Q: The target is a DUF2691 domain-containing protein from Ruminiclostridium papyrosolvens, with this sequence: MRNMGICFEITNGYGHYLSDLLEPLEAQNFMWLLSRDEIHLLEDGEFTNEFLFKAEERIISGDILYNRAKDNTYYMVFATLKAFNEEGAVEDITNYQEFLQSDCQMALCVYDCSGVILWCKDKQLLGKMYNYTLKMGYENVKYISETELLANRFRIE

The starting design is an 88-residue minibinder: MRQLSAEEFMRFAAEAREINEPIRNIDLSMSEEEAEEFFREMERRAEELLRKYGGDTDDPRVYRIMERINMYYQLARMLYEEARRRRQ

A model of the two together, with the target as the first chain:
Amino acid sequence: MRNMGICFEITNGYGHYLSDLLEPLEAQNFMWLLSRDEIHLLEDGEFTNEFLFKAEERIISGDILYNRAKDNTYYMVFATLKAFNEEGAVEDITNYQEFLQSDCQMALCVYDCSGVILWCKDKQLLGKMYNYTLKMGYENVKYISETELLANRFRIE
Amino acid sequence: MRQLSAEEFMRFAAEAREINEPIRNIDLSMSEEEAEEFFREMERRAEELLRKYGGDTDDPRVYRIMERINMYYQLARMLYEEARRRRQ
Repeated sequence: MRNMGICFEITNGYGHYLSDLLEPLEAQNFMWLLSRDEIHLLEDGEFTNEFLFKAEERIISGDILYNRAKDNTYYMVFATLKAFNEEGAVEDITNYQEFLQSDCQMALCVYDCSGVILWCKDKQLLGKMYNYTLKMGYENVKYISETELLANRFRIE
Repeated sequence: MRQLSAEEFMRFAAEAREINEPIRNIDLSMSEEEAEEFFREMERRAEELLRKYGGDTDDPRVYRIMERINMYYQLARMLYEEARRRRQ
């Protein structure tokens, strides 16, 4: 049995929860594609009319991604983030087969304000992340098998 | 233009998730009659949600959430139709 991902649930609330997810993934080591996101920026407990990332910020360094996620308060409705070893390798993937065939190292999806799906090729990093999710007390933590992904479950587009 | 407060939007989003959950976990083995009733119920709940929170607002965040419900709904219809065809 080969595990290729994790799913779990985070708090449905605003804060800096994206940085909590990015830290154990060593996000600063990667270039990231933000293929789709709706992350609403807050100030003083109320929504601004701004998103955490601008529409043109589609490829950003892990340093920028992590620091933006750590230094702000926001509410994540959804976000699809895809990690690559270098900017020249960045390409969008829309399904598990494309993920496998690409240089994408991991894909992180936050959905429905609190659901999280992670696909990750690095088994040691996946294991580190699994243990972290248990330590953080996230709900419904489960490994995702390759069989489940091949059955079109736990999709990330 | 009226926009939802952060607390109102969080409640709206939580109610939207309750609609999305059964759609994401659709039972593909349903009969055609069961599936039509399921999709009708999801439509009814989505319409009620929009009416509750989107009545006199032009808050674009409301319509973006509703577009996402529709995306899940259309995907679920596609998956169900493919599963039904394979059984025939």

How does it sit on the target?

A: Helices 1 and 3 lie across the target's strands and loops. Along helix 1, Ala6, Phe9 and Met10 cover a patch made of the target's Tyr14, Phe47, Tyr75 and Val77, while Arg17, Asn20 and Arg24 gather around its Asp112. From helix 3, Arg61 rests on the target's His40 and Phe47, and Arg64 and Arg68 pair with its Glu38. All structures and binding effects here are computed predictions, not measurements.

Q: The binder's Leu75, in helix 3, grazes the target's Arg155. Is it true that Leu75Phe would leave binding unaffected?

A: No, binding is predicted to rise, and this candidate becomes the working design. Phe75 packs against the target's Asn152 and Arg155, and the binder's Arg24 gains a backbone hydrogen bond to the target's Arg153. The broader ring may give this loop more surface to rest on.

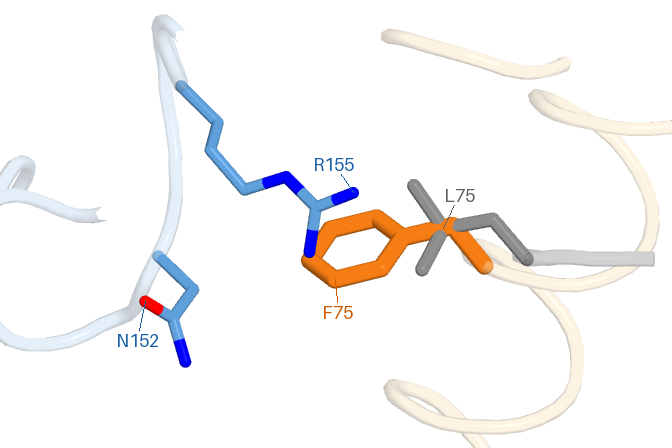
Leu75Phe with Asn152 and Arg155, showing the old side chain in gray, the new one in orange and target residues in blue. Dashes in these pictures mark polar contacts in a single prediction; only those that persist from model to model count as bonds in the text.

Q: The binder's Gln3, in the opening loop, now only brushes the target's Asn49. Is the Gln3Lys variant predicted to bind less well than the working design?

A: No, comparable binding is predicted, so Gln3 stays. Lysine makes a hydrogen bond to Asn49, but a bond from a flexible end probably gains little over one to water.

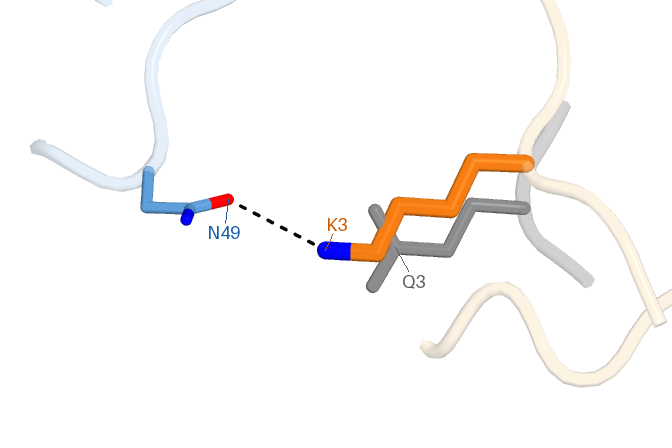
Gln3Lys with the target's Asn49.

Q: The binder's Arg24 packs on the target's Tyr111, forms a salt bridge with Asp112 and has that backbone bond to Arg153. Should Arg24Asp be considered a gain-of-binding mutation?

A: No, it is predicted to lose binding and is dropped. Aspartate hardly reaches Tyr111 or Arg153, and the salt bridge is gone. Both length and positive charge may matter here.

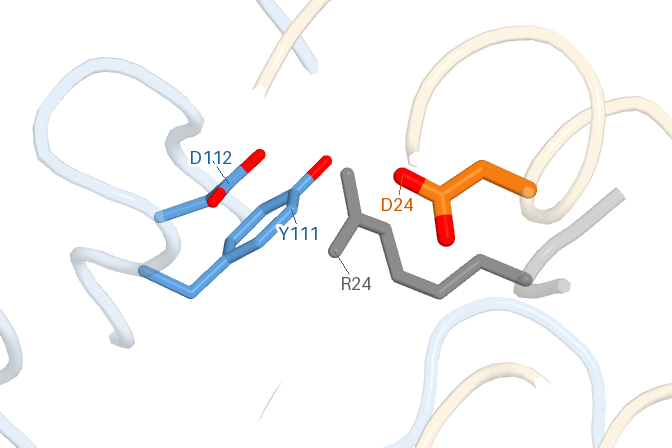
Arg24Asp with the target's Tyr111 and Asp112.

Q: Would Arg24Val, replacing the same link to the target's Tyr111, Asp112 and Arg153, leave binding unaffected?

A: No, predicted binding drops sharply, and Arg24 remains. No reliable bound arrangement emerges, so there are no new contacts to read. Valine is short, uncharged and poorly suited to helices, any of which could contribute.

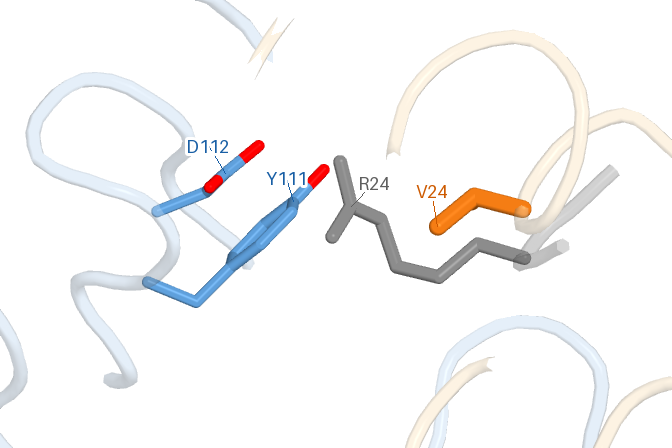
Arg24Val with the target's Tyr111 and Asp112.

Q: The binder's Gln3 brushes the target's Asn49, and its loop residue Ile26 has a backbone hydrogen bond to the target's Arg153. Would one expect Gln3Lys plus Ile26Phe to bind less well than the working design?

A: No, similar binding is expected, and neither is kept. Lys3 again bonds to Asn49, while Phe26 retains only a glancing contact with Arg153. Since Gln3Lys was neutral alone, Ile26Phe appears tolerated too.

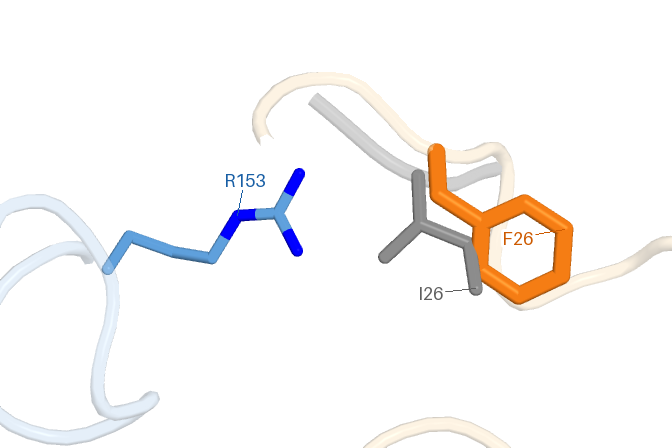
Ile26Phe with the target's Arg153.

Q: Another candidate changes Ile26, with its bond to the target's Arg153, and Arg68, which packs on the target's Phe78. Does Ile26Lys with Arg68Phe count as a gain of binding?

A: No, a large loss is predicted, and both are discarded. The binder has no dependable placement. Lysine could repel Arg153, or the rigid ring could fit badly at position 68, but the pair does not separate these possibilities.

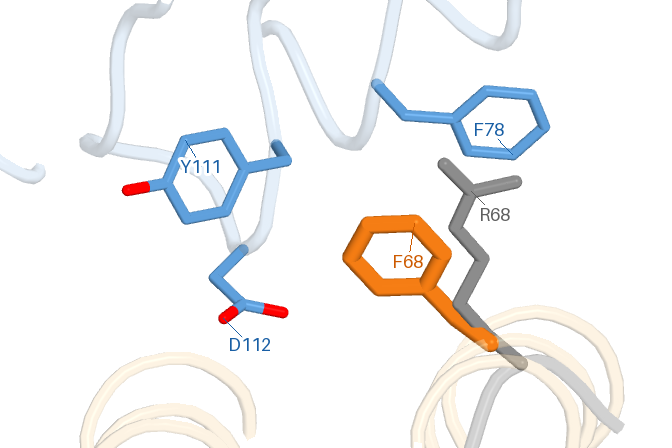
Arg68Phe with the target's Phe78, Tyr111 and Asp112.

Q: Is it true that Arg68Met alone, changing the binder residue on the target's Phe78, would leave binding unaffected?

A: No, modelled binding falls, so Arg68 stays. Methionine still packs on Phe78, suggesting that packing is only part of the job. It cannot pair with the target's Glu38, as arginine does in the starting design.

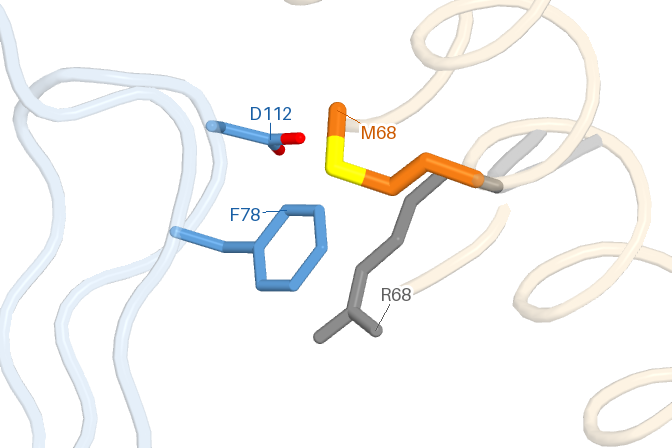
Arg68Met with the target's Phe78 and Asp112.

Q: The binder's Arg61 lies against the target's His40 and Phe47. Is the Arg61Phe variant expected to bind less well?

A: Yes, much weaker binding is predicted, and it is set aside. The ring keeps His40 but trades Phe47 for the target's Phe51, and the binder's Ile26 loses its bond to Arg153. Despite the aromatic neighbors, this spot may prefer a flexible chain with a charged tip.

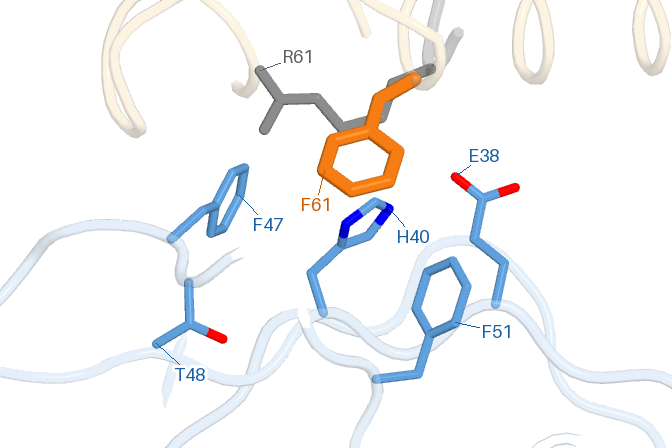
Arg61Phe with the target's Glu38, His40, Phe47, Thr48 and Phe51.

Q: Besides Arg61 on the target's His40 and Phe47, helix 3 carries Met71, which just reaches the target's Glu157. Should Arg61Val with Met71Lys be considered a gain-of-binding variant?

A: No, it loses heavily in the prediction and is not kept. The complex is too uncertain to interpret. Valine gives up arginine's reach and charge, but Met71Lys could share the blame.

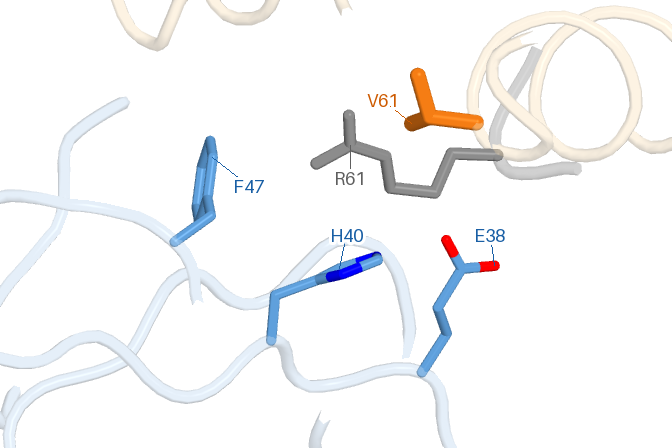
Arg61Val with the target's Glu38, His40 and Phe47.

Q: Back at the binder's Arg24, which engages the target's Tyr111, Asp112 and Arg153, would Arg24Glu leave binding unchanged?

A: No, computed binding drops, and arginine is retained. Glutamate packs on Tyr111 but puts a negative charge beside Asp112. The binder's Arg17 gains a salt bridge and its Tyr72 a hydrogen bond to Asp112, while Ile26 loses its bond to Arg153. Repulsion cannot be the whole story, since neutral valine fares worse. What all the replacements lack is arginine's long, positive side chain.

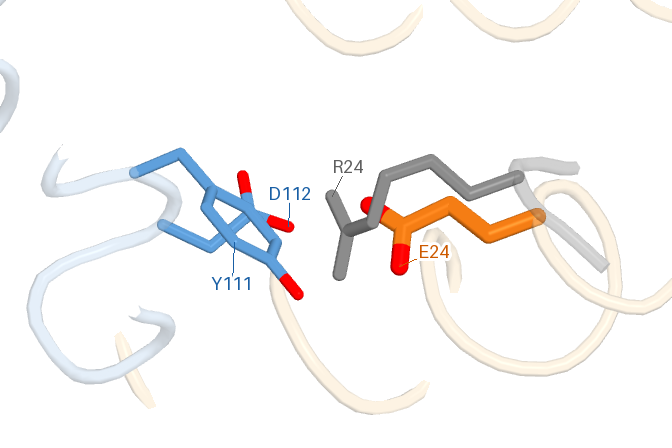
Arg24Glu with the target's Tyr111 and Asp112.

Q: The binder's Ala6, in helix 1, packs on the target's Phe47. Would one expect Ala6Leu to bind less well?

A: No, far better binding is expected, and Leu6 joins Phe75 in the working design. Leucine keeps Phe47 and also reaches the target's Tyr14, Leu42 and Tyr75. It seems to fill a hydrophobic hollow that alanine leaves mostly empty, shielding those side chains from water.

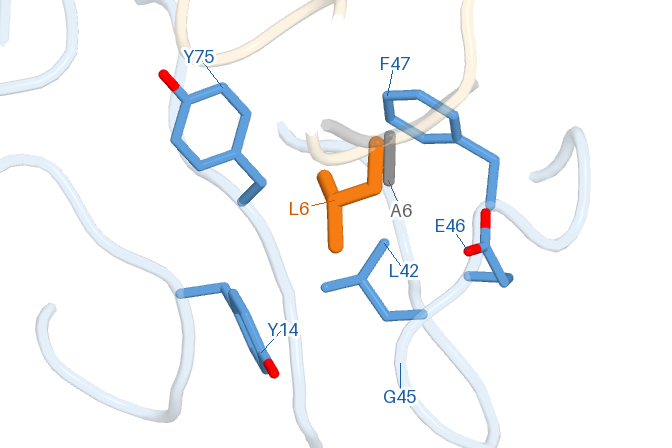
Ala6Leu with the target's Tyr14, Leu42, Gly45, Glu46, Phe47 and Tyr75.

Q: The binder's Phe75 now packs on the target's Arg155. Is the reversal, Phe75Leu, a gain-of-binding mutation?

A: No, it is predicted to be neutral, so Phe75 stays. Leucine also packs on Arg155 here. The ring's earlier advantage apparently depends on the rest of the design, and may matter less once Leu6 is present.

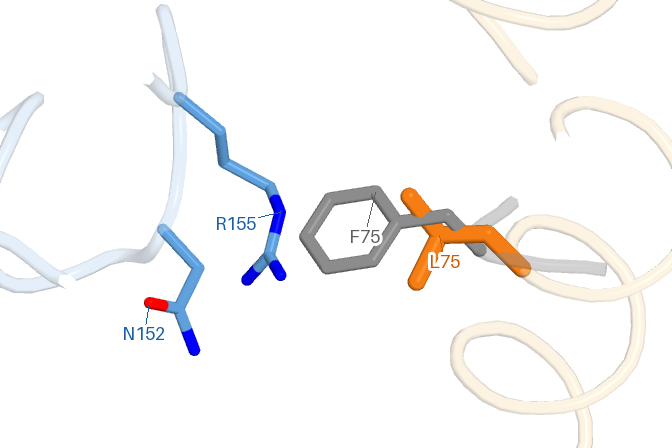
Phe75Leu with the target's Asn152 and Arg155.

Q: The binder's Ala13 lightly touches the target's Tyr75 and Cys113, and its Arg61 rests on His40 and Phe47. Is it true that Ala13Gly with Arg61Lys would leave binding unaffected?

A: No, predicted binding rises, and both enter the working design. Gly13 skims the target's Asp112 and Cys113, Lys61 keeps arginine's partners, and the binder's Met10 gains a backbone hydrogen bond to the target's Asn12. Glycine might let helix 1 settle closer while lysine preserves length and charge, but neither can be credited alone.

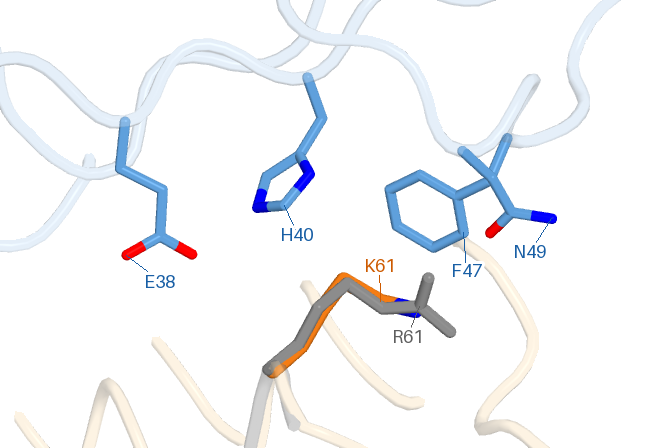
Arg61Lys with the target's Glu38, His40, Phe47 and Asn49.

Q: With the binder's Lys61 now on the target's His40 and Phe47, is Lys61Leu predicted to bind less well than the working design?

A: Yes, a steep decline is predicted, and Lys61 stays. Leucine touches the same residues. The binder's Arg64 and Tyr72 gain packing on the target's Phe51 and Asp112, respectively, but Leu6 loses the target's Tyr75. Together with the phenylalanine and valine candidates, this suggests that position 61 needs a long, positive side chain, perhaps because the target's Glu38 is nearby.

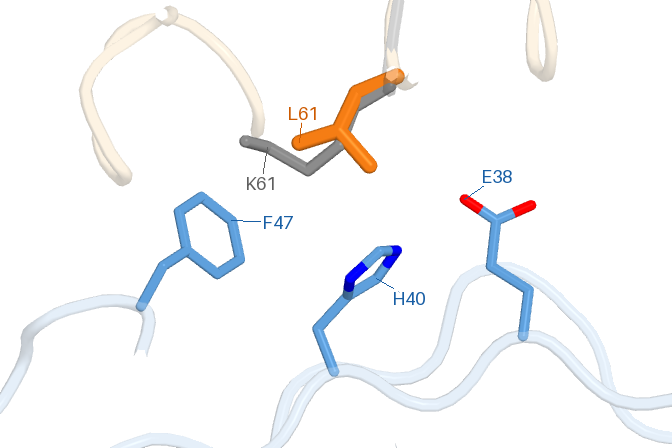
Lys61Leu with the target's Glu38, His40 and Phe47.

Q: The binder's Ile65, in helix 3, makes only slight contact with the target's Val77. Should Ile65Met be considered a gain-of-binding mutation?

A: No, modelled binding is about the same, and Ile65 remains. Methionine does pack on Val77, but the cost of ordering its flexible chain may cancel the benefit.

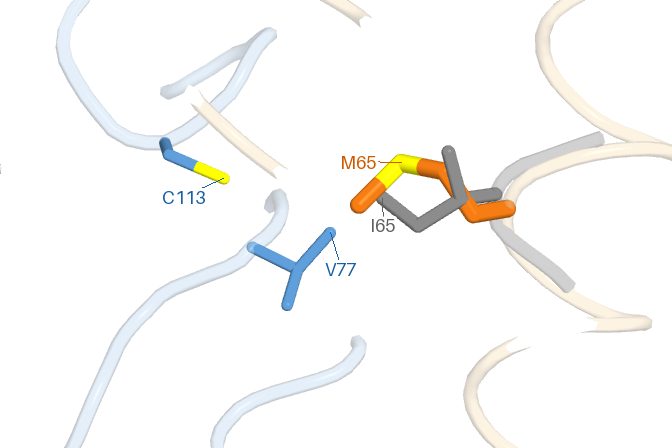
Ile65Met with the target's Val77 and Cys113.

Q: The binder's Arg64 and Arg68 both form salt bridges with the target's Glu38, and Arg68 also packs on Phe78. Would Arg64Lys with Arg68Leu leave binding unaffected?

A: No, binding is predicted to drop, and both arginines stay. Lys64 packs on Glu38 and Leu68 on Phe78, but neither salt bridge survives. The binder's Tyr72 gains packing on the target's Asp112, while Arg17 stops packing on Glu9. Lost charge pairing is a likely cause, consistent with Arg68Met, though each mutation's share is unknown.

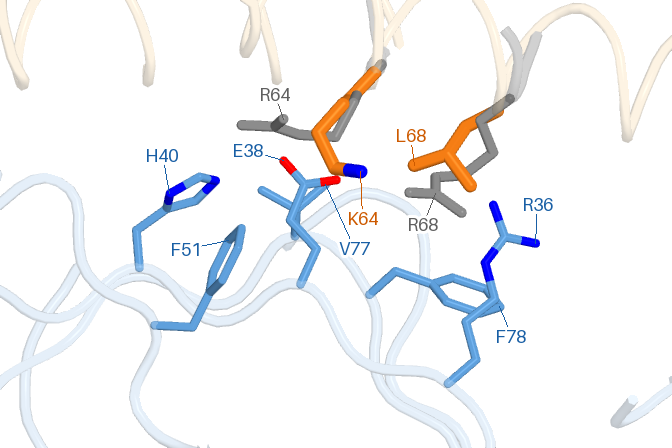
Arg64Lys and Arg68Leu with the target's Arg36, Glu38, His40, Phe51, Val77 and Phe78.

Q: The binder's Met10 packs on the target's Tyr14 and Tyr75 and has a backbone bond to Asn12. Would one expect Met10Tyr to bind less well?

A: Yes, far weaker binding is predicted, so Met10 is kept. Tyrosine retains the Asn12 bond, packs on the target's Gly13 and Tyr75, and hydrogen-bonds to the backbone of Tyr14. However, the binder's Leu6 loses its packing on Tyr75. The stiff ring may crowd a patch that methionine can bend to fit.

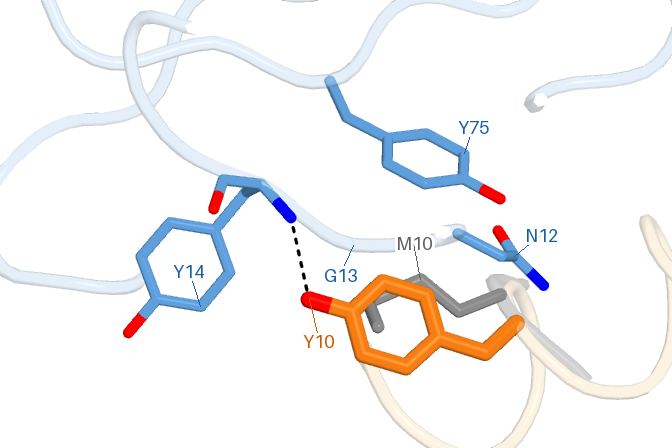
Met10Tyr with the target's Asn12, Gly13, Tyr14 and Tyr75.

Q: Which design comes out best overall?

A: The one carrying Ala6Leu, Ala13Gly, Arg61Lys and Leu75Phe. It is predicted to bind far better than the start, with a confidently modelled interface. Its sequence is: MRQLSLEEFMRFGAEAREINEPIRNIDLSMSEEEAEEFFREMERRAEELLRKYGGDTDDPKVYRIMERINMYYQFARMLYEEARRRRQ

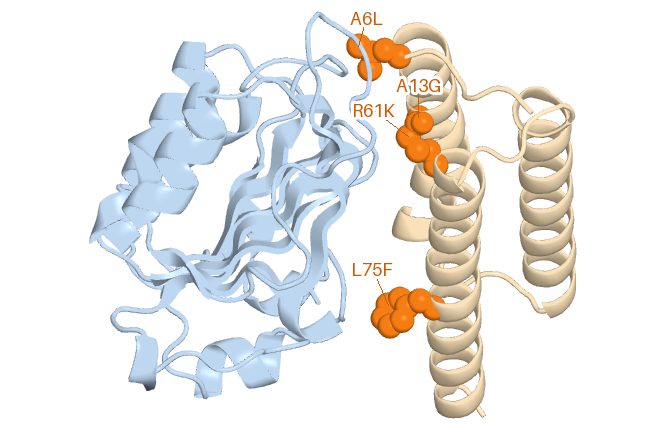
The final complex, with the target in pale blue, the binder in pale orange and side chains that differ from the start as orange spheres.

Q: What does this target want from a binder?

A: The predictions favor a snug hydrophobic patch accompanied by long, positive side chains. Binder Leu6 brings the clearest gain, nestling among the target's Tyr14, Leu42, Phe47 and Tyr75, with Phe9 and flexible Met10 alongside.

On the polar side, they favor binder Arg24 against the target's Tyr111 and Asp112, lysine or arginine at position 61 against His40 and Phe47, and arginines at 64 and 68 facing Glu38, although Arg64 is never changed alone. The binder's Arg17 and Asn20 also engage Asp112 but are untested. Gly13 is supported only together with Lys61, and Phe75 helps in one setting only. Binder positions 3 and 65 tolerate the mutations tried, whose added contacts bring no predicted gain.

The predictions argue against tyrosine at binder position 10, acidic residues or valine at 24, and hydrophobic replacements at 61 or 68, even when these keep their packing on the target.